# Side-chain preferences at a nanobody–endonuclease interface

The target is a restriction endonuclease from Subdoligranulum sp. APC924/74.

Target sequence: MQNKLAAVDAMDGHEFEYFCAELLKENGFVNVEVTQASGDFGVDVLAEKDGVTYAVQCKCYSDKVGNHAVQEATSGAQYYHRMVAVVLTNSTFTPAAIETAQKTNVLLWDREKLKEMMA

Starting nanobody, numbered sequentially along the chain: QVQLQESGGGLVQPGGSLRLSCAASGSTSGIAFMGWYRQVPGKERELVATILNDGRTYFADSARGRFTISRGNAKNTVYLQMNNLKPEDTAVYYCWSFTVGYDPEQTWGQGTQVTVSS

Modelled complex:
């Protein structure tokens, strides 16, 4: 487990996006697609589970993920016509990000959730 | 916990209309969207329609153009208006809700039978 997490933490943004895509497939998501890196409007991975469509923003950071990522995920979900916006990170979220996500119904999947999905 | 209470199913002739209703109660603040699935015996449940808190809607191809989904004044009630019904629309229709949070949760109603036959 520790070695797997260290490998994730060392990834660049593009590596992390593809890692998240494969992780979603392993967790029962289907129709998983990595979007184009540039011009993707803040959403990196599209996925579906049980008829619910997801727009996932992947953040590989050493610092906490802030409110701006939540706002980008919301806008990206609308652009890609997805029902659920997600921010998935190897890190944690600021209190402002958590508050905004609760009010805008954005899923926040932090380091602990990432570990749970990797198990 | 969210509870879903459905009504409006029944027997109708081809070409007819039905309006299904679903009311959500309990811990509803986390509901991101509500909608309807249907299940024909021997097949998996399929999504029919959803409506998000912001008013966006999504429809399966089989429902597009004939069905509409709307929200009641209290916003914890949703309606599925089904027009120009066909025998292939015969199914058990389930209200469902999707609650966001650390672990997303789906909640299902008990189901209501819709039968379209001459």
């Amino acid at each position: 487990m520790q070695n797997k997490l260290a490998a994730v933490d060392a990834m660049d943004g593009h590596e992390f996006e593809y890692f998240c895509a494969e992780l979603l497939k392993e967790n029962g998501f289907v129709n998983v697609e990595v979007t184009q890196a540039s011009g993707d409007f803040g959403v990196d991975v599209l996925a579906e589970k049980d008829g619910v469509t997801y727009a996932v923003q992947c953040k590989c950071y050493s610092d906490k993920v802030g409110n701006h990522a939540v706002q980008e995920a919301t806008s990206g979900a609308q652009y890609y016509h997805r029902m659920v916006a997600v921010v998935l990170t190897n890190s944690t979220f600021t209190p402002a990000a958590i508050e905004t996500a609760q009010k805008t119904n954005v899923l926040l999947w932090d380091r602990e959730k990432l570990k749970e999905m990797m198990a | 916990q969210v509870q879903l209470q459905e009504s409006g199913g029944g027997l109708v002739q081809p070409g007819g209309s039905l309006r299904l209703s679903c009311a959500a109660s309990g811990s509803t603040s986390g509901i991101a969207f509500m909608g309807w699935y249907r299940q024909v015996p021997g097949k998996e449940r399929e999504l029919v329609a959803t409506i998000l808190n912001d008013g966006r809607t999504y429809f399966a191809d089989s429902a597009r153009g004939r069905f509409t989904i709307s929200r009641g004044n209290a916003k914890n009630t949703v309606y599925l208006q089904m027009n120009n019904l066909k025998p292939e629309d015969t199914a058990v229709y389930y209200c469902w809700s999707f609650t966001v949070g650390y672990d997303p949760e789906q909640t299902w109603g008990q189901g209501t039978q819709v039968t379209v036959s001459s």

Every structure described here, and every gain, loss or lack of change in binding, is a computational estimate rather than a measurement.

## CDR3 and the surface around target L107

The first mutant is T99R+P104I, both in the binder's CDR3 loop. T99 has no stable contact with the target, while P104 rests against target L107 and W109. Adding the pair to the binder should make binding tighter, and this mutant becomes the template, the design on which further swaps are made. R99 finds no stable partner either, and I104 keeps L107 but not W109. Elsewhere, binder L47 meets target G51, and binder Y102 loses its packing and backbone hydrogen bond with target K113. Isoleucine may suit this nonpolar surface better, but neither swap can be credited alone.

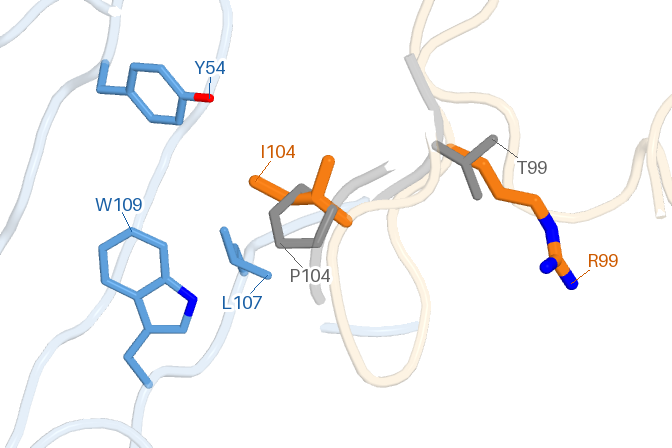
T99R+P104I near target Y54, L107 and W109, with old side chains in gray, new ones in orange and target residues in blue. These views use one predicted model apiece and draw its polar contacts as dashes; the text follows the consensus of the predictions, so the two can differ.

V100I lengthens a CDR3 side chain that lies against target L107. Taken on its own, the swap appears to favor binding in the model, and it joins the template. I100 reaches target N105 as well as L107, and binder D103 gains a hydrogen bond to target W109. Isoleucine probably fills more space while preserving valine's branch next to the backbone.

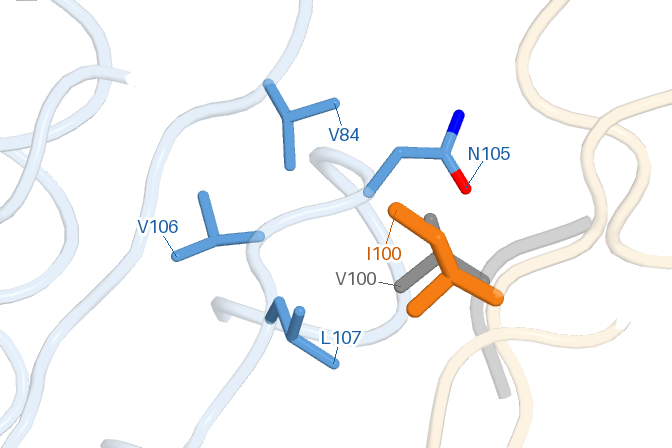
V100I beside target V84, N105, V106 and L107.

I104R places a charge where the template's isoleucine now contacts target Y54 and L107. As a result, much of the predicted affinity is lost, and the template keeps I104. The arginine forms a hydrogen bond to Y54 but no longer packs against either residue. A polar bond seems a poor exchange for covering this hydrophobic patch.

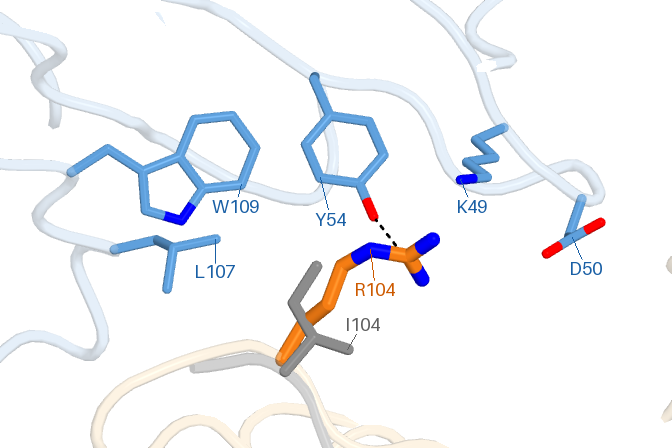
I104R among target K49, D50, Y54, L107 and W109.

## CDR1, CDR2 and target Q78 to V84

In CDR1, F33L replaces an aromatic ring that sits on target M83 and V84. Adding it to the binder should strengthen binding, and it is carried into the template. L33 retains only M83, but binder framework residue L47 now also reaches target V52. The smaller, still nonpolar side chain may let the neighboring surfaces settle closer together.

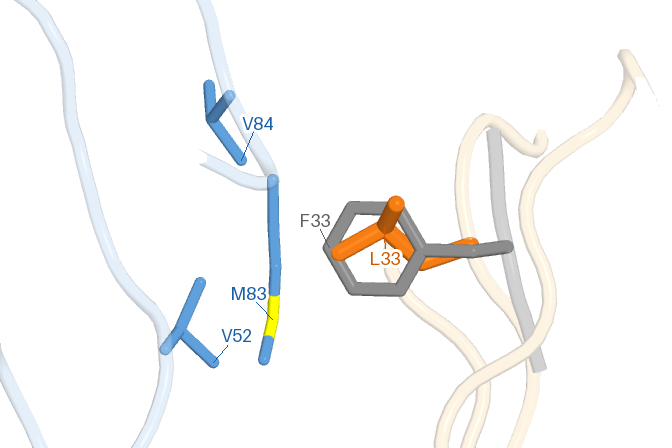
F33L against target V52, M83 and V84.

D54N removes the charge from a CDR2 residue that only grazes target Q78. By itself, it appears neutral for computed binding, so the template is unchanged. N54 holds no lasting contact, although binder Y58 picks up target R82. The position is probably too peripheral for its charge to matter.

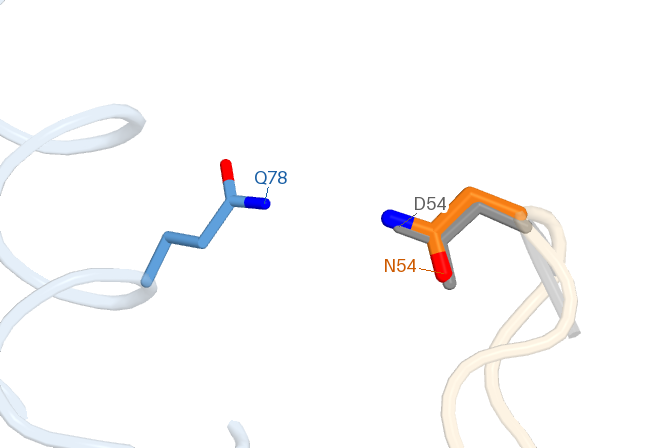
D54N near target Q78.

L33H puts a polar ring in place of the leucine that touches target M83. With this swap, predicted affinity falls sharply, and L33 stays. Histidine still contacts M83 and adds a hydrogen bond to its backbone, but binder L47 parts from target G51 and V52. The new bond likely cannot repay the cost of burying a polar group and disturbing the nearby packing.

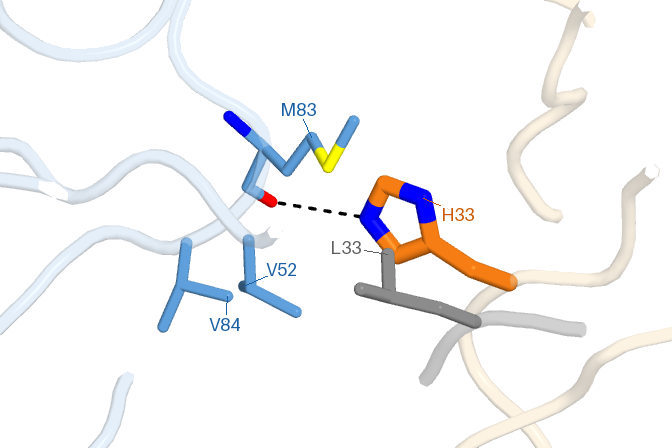
L33H beside target V52, M83 and V84.

## The loops facing target H81 to M83 and N105 to K113

Y58N+I100S changes both CDR2, where Y58 lies against target H81 and M83, and CDR3, where I100 meets target N105 and L107. Adding these swaps should make binding much weaker, and neither is kept. The mutant cannot be placed reliably on the target, so its contacts are unknown. Small polar side chains presumably leave both patches uncovered, though their shares of the loss cannot be separated.

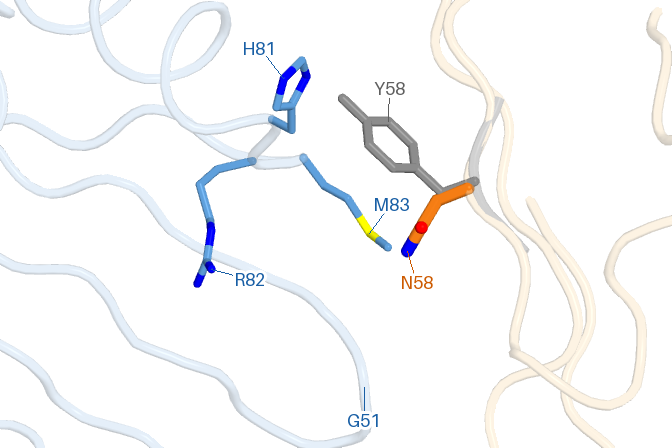
Y58N, with the mutant laid onto the template's pose, near target G51, H81, R82 and M83.

Y102E introduces an acid in CDR3, where tyrosine brushes target L108, D110, E112 and K113. Taken alone, it appears binding-neutral in the prediction, and the template retains Y102. The glutamate makes no persistent contact, even with the positively charged K113. This suggests that the tyrosine's light contacts contribute little.

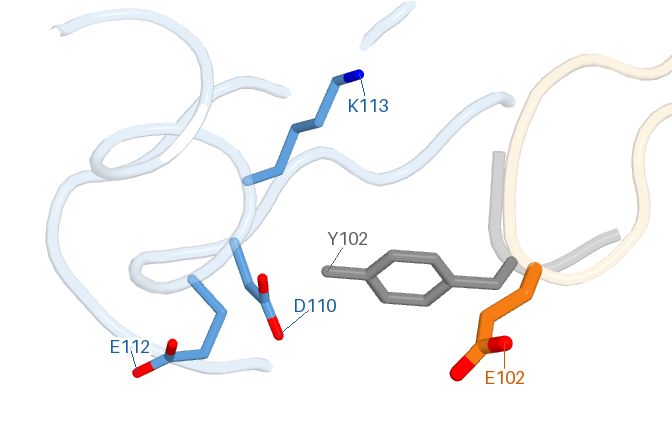
Y102E near target D110, E112 and K113.

N53Q+I100V lengthens a CDR2 residue that just reaches target N105 and shortens the isoleucine resting on target N105 and L107. As a result of the pair, modelled affinity is lost, and the template stands. Q53 gains a hydrogen bond to N105, whereas V100 keeps only L107. The earlier comparison of valine with isoleucine points to position 100 as a likely cause, while the effect of N53Q alone remains unknown.

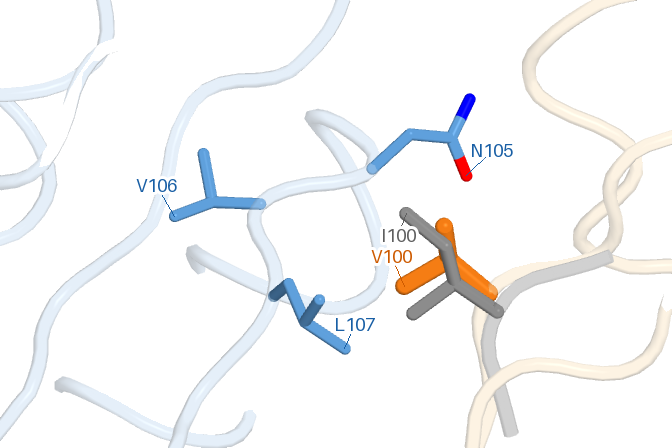
I100V beside target N105, V106 and L107.

I31S+Y58L alters a CDR1 residue in slight contact with target N105, together with the tyrosine that covers target H81 and M83. Adding both to the binder should weaken binding greatly, and the mutant is set aside. No dependable bound structure emerges. Loss of the ring is a plausible cause, given how little I31 touches, but this pair cannot establish it.

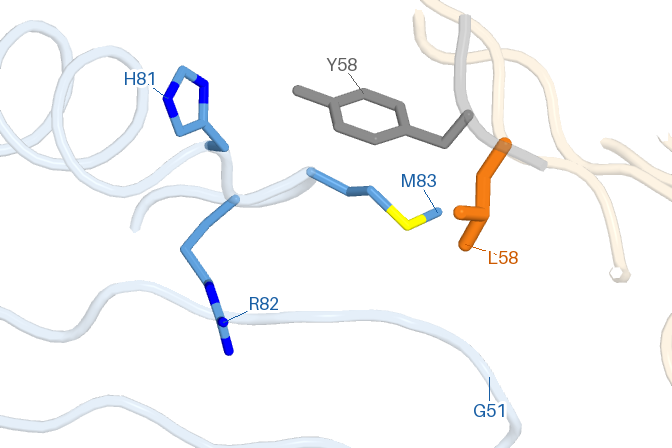
Y58L near target G51, H81, R82 and M83.

Y58F removes only the hydroxyl from the ring lying on target H81 and M83. On its own, it appears to leave predicted binding about the same, and the template keeps tyrosine. F58 preserves both contacts and also touches target R82. The hydroxyl therefore seems dispensable.

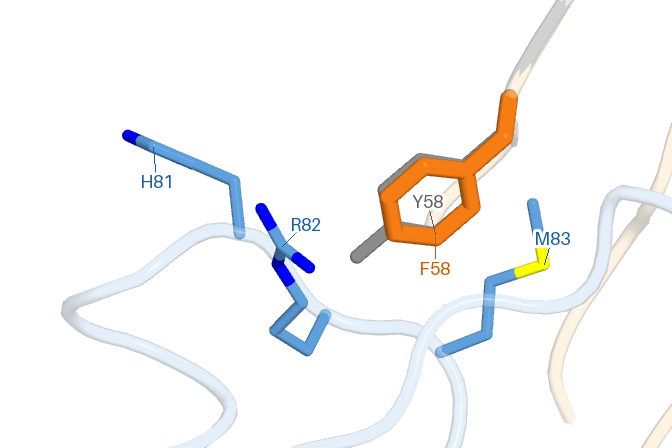
Y58F against target H81, R82 and M83.

I100L moves the branch point of the side chain that contacts target N105 and L107, without changing its size. As a result, computed affinity drops steeply, and I100 is retained. Leucine touches the same residues, and binder L33 even gains target V84, so the contacts do not explain the loss. The site may need the shape of a β-branched side chain, which isoleucine and valine share.

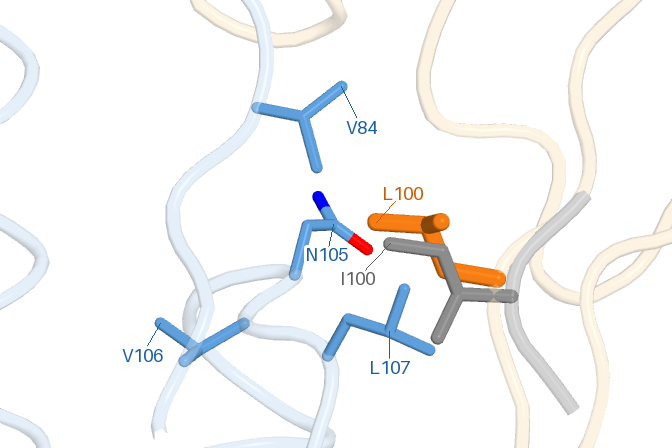
I100L beside target V84, N105, V106 and L107.

Y58L, now as a single swap, exchanges the ring on target H81 and M83 for an aliphatic group. Adding it should make binding far weaker, and the template is unchanged. L58 holds M83 but loses H81, and binder L47 comes away from target G51 and V52. Since phenylalanine is tolerated, a flat aromatic ring is probably needed to span H81 and M83. This swap could also suffice to explain the outcome of I31S+Y58L.

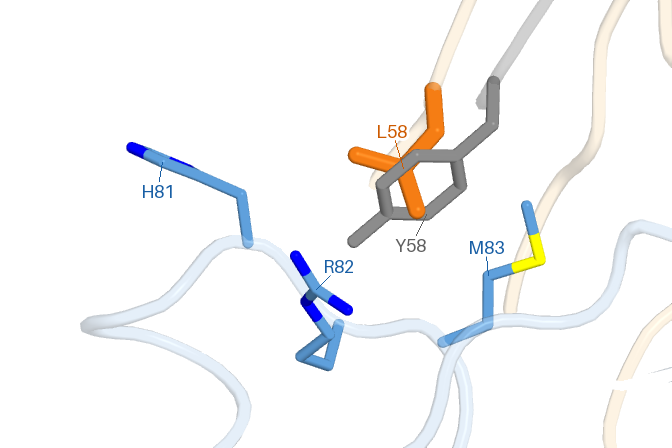
Y58L against target H81, R82 and M83.

## Further CDR2 and CDR3 contacts

T50L+F98S enlarges a CDR2 residue that touches target M83 and removes a CDR3 ring seated on target Y54 and V84. Taken together, the swaps appear to disfavor binding strongly in the model, and both are dropped. The predicted placement is too uncertain to assign contacts. Serine may leave a hydrophobic cavity, leucine may crowd M83, or both may happen.

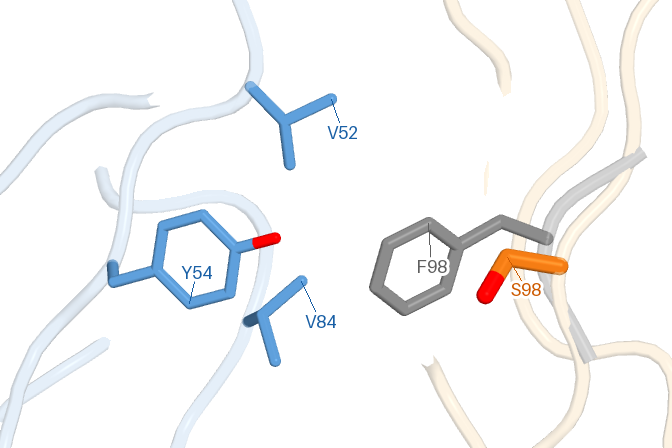
F98S, with the mutant laid onto the template's pose, near target V52, Y54 and V84.

Y102N substitutes a small amide for the tyrosine that skims target L108, D110, E112 and K113. Predicted affinity is neither gained nor lost to any clear degree, and Y102 remains. N102 keeps only a faint contact with L108. As with glutamate, the position seems to tolerate change because it engages the target so loosely.

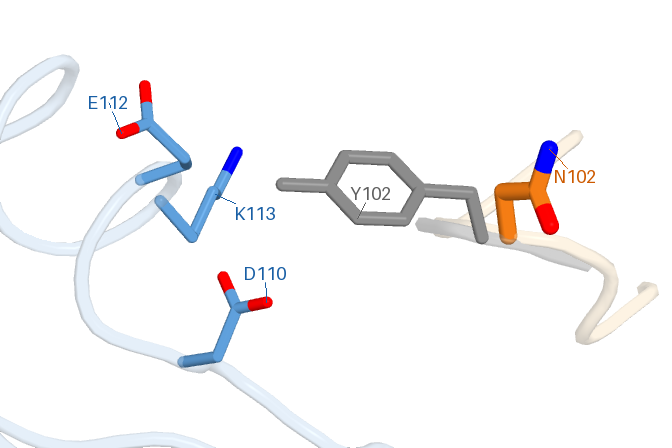
Y102N near target D110, E112 and K113.

D54E extends the CDR2 acid that lightly touches target Q78. Adding it to the binder should make binding essentially no different, and the template keeps D54. Despite its length, E54 finds no regular partner, which again suggests a position at the margin of the interface.

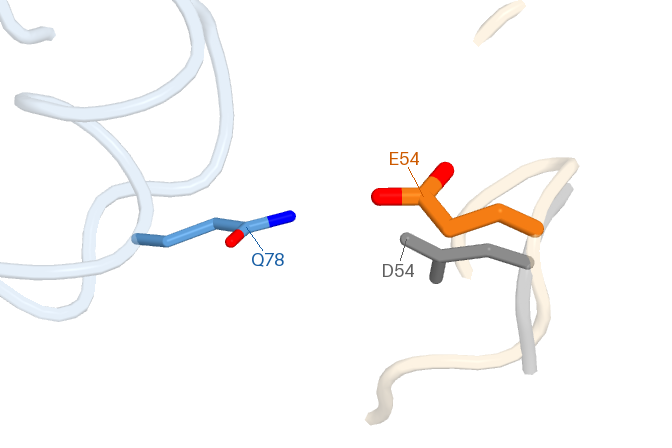
D54E near target Q78.

## The interface as a whole

The best design is T99R+P104I+V100I+F33L. It is predicted to bind far better than the starting nanobody, and its interface is modelled with confidence.

Final sequence: QVQLQESGGGLVQPGGSLRLSCAASGSTSGIALMGWYRQVPGKERELVATILNDGRTYFADSARGRFTISRGNAKNTVYLQMNNLKPEDTAVYYCWSFRIGYDIEQTWGQGTQVTVSS

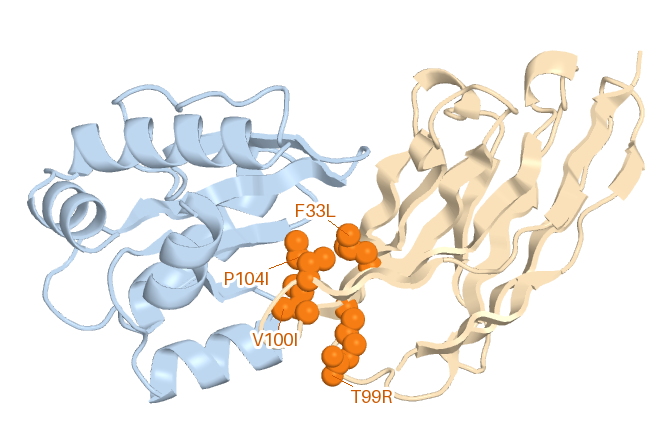
The whole final complex, with the target in pale blue, the binder in pale orange and the side chains that differ from the start as orange spheres.

The predictions favor a binder that covers a largely nonpolar surface with closely fitting side chains. Around target M83, they favor leucine at binder position 33 and an aromatic ring, tyrosine or phenylalanine, at 58, which also reaches target H81. Around target L107, they favor isoleucine at binder position 100 and a nonpolar residue at 104, where isoleucine's advantage over proline is seen only together with R99.

Unchanged binder residues complete the modelled interface. F98 covers target Y54 and V84, L47 and W96 meet target V52, T50 touches target M83, and A32 touches target N105. Binder Y37 forms a hydrogen bond to the backbone of target D50, and binder D103 bonds to target W109 and forms a salt bridge with target K113, despite the like charge of target E116 nearby. None of these is tested singly. Binder positions 54 and 102 accept the polar replacements tried, without predicted benefit.

The predictions disfavor histidine at binder position 33, arginine at 104 and leucine at 58 or 100, as well as the pairs Y58N+I100S and T50L+F98S. On this surface, a new hydrogen bond is not expected to make up for lost packing, and a hydrophobic side chain seems to help only when its shape fits.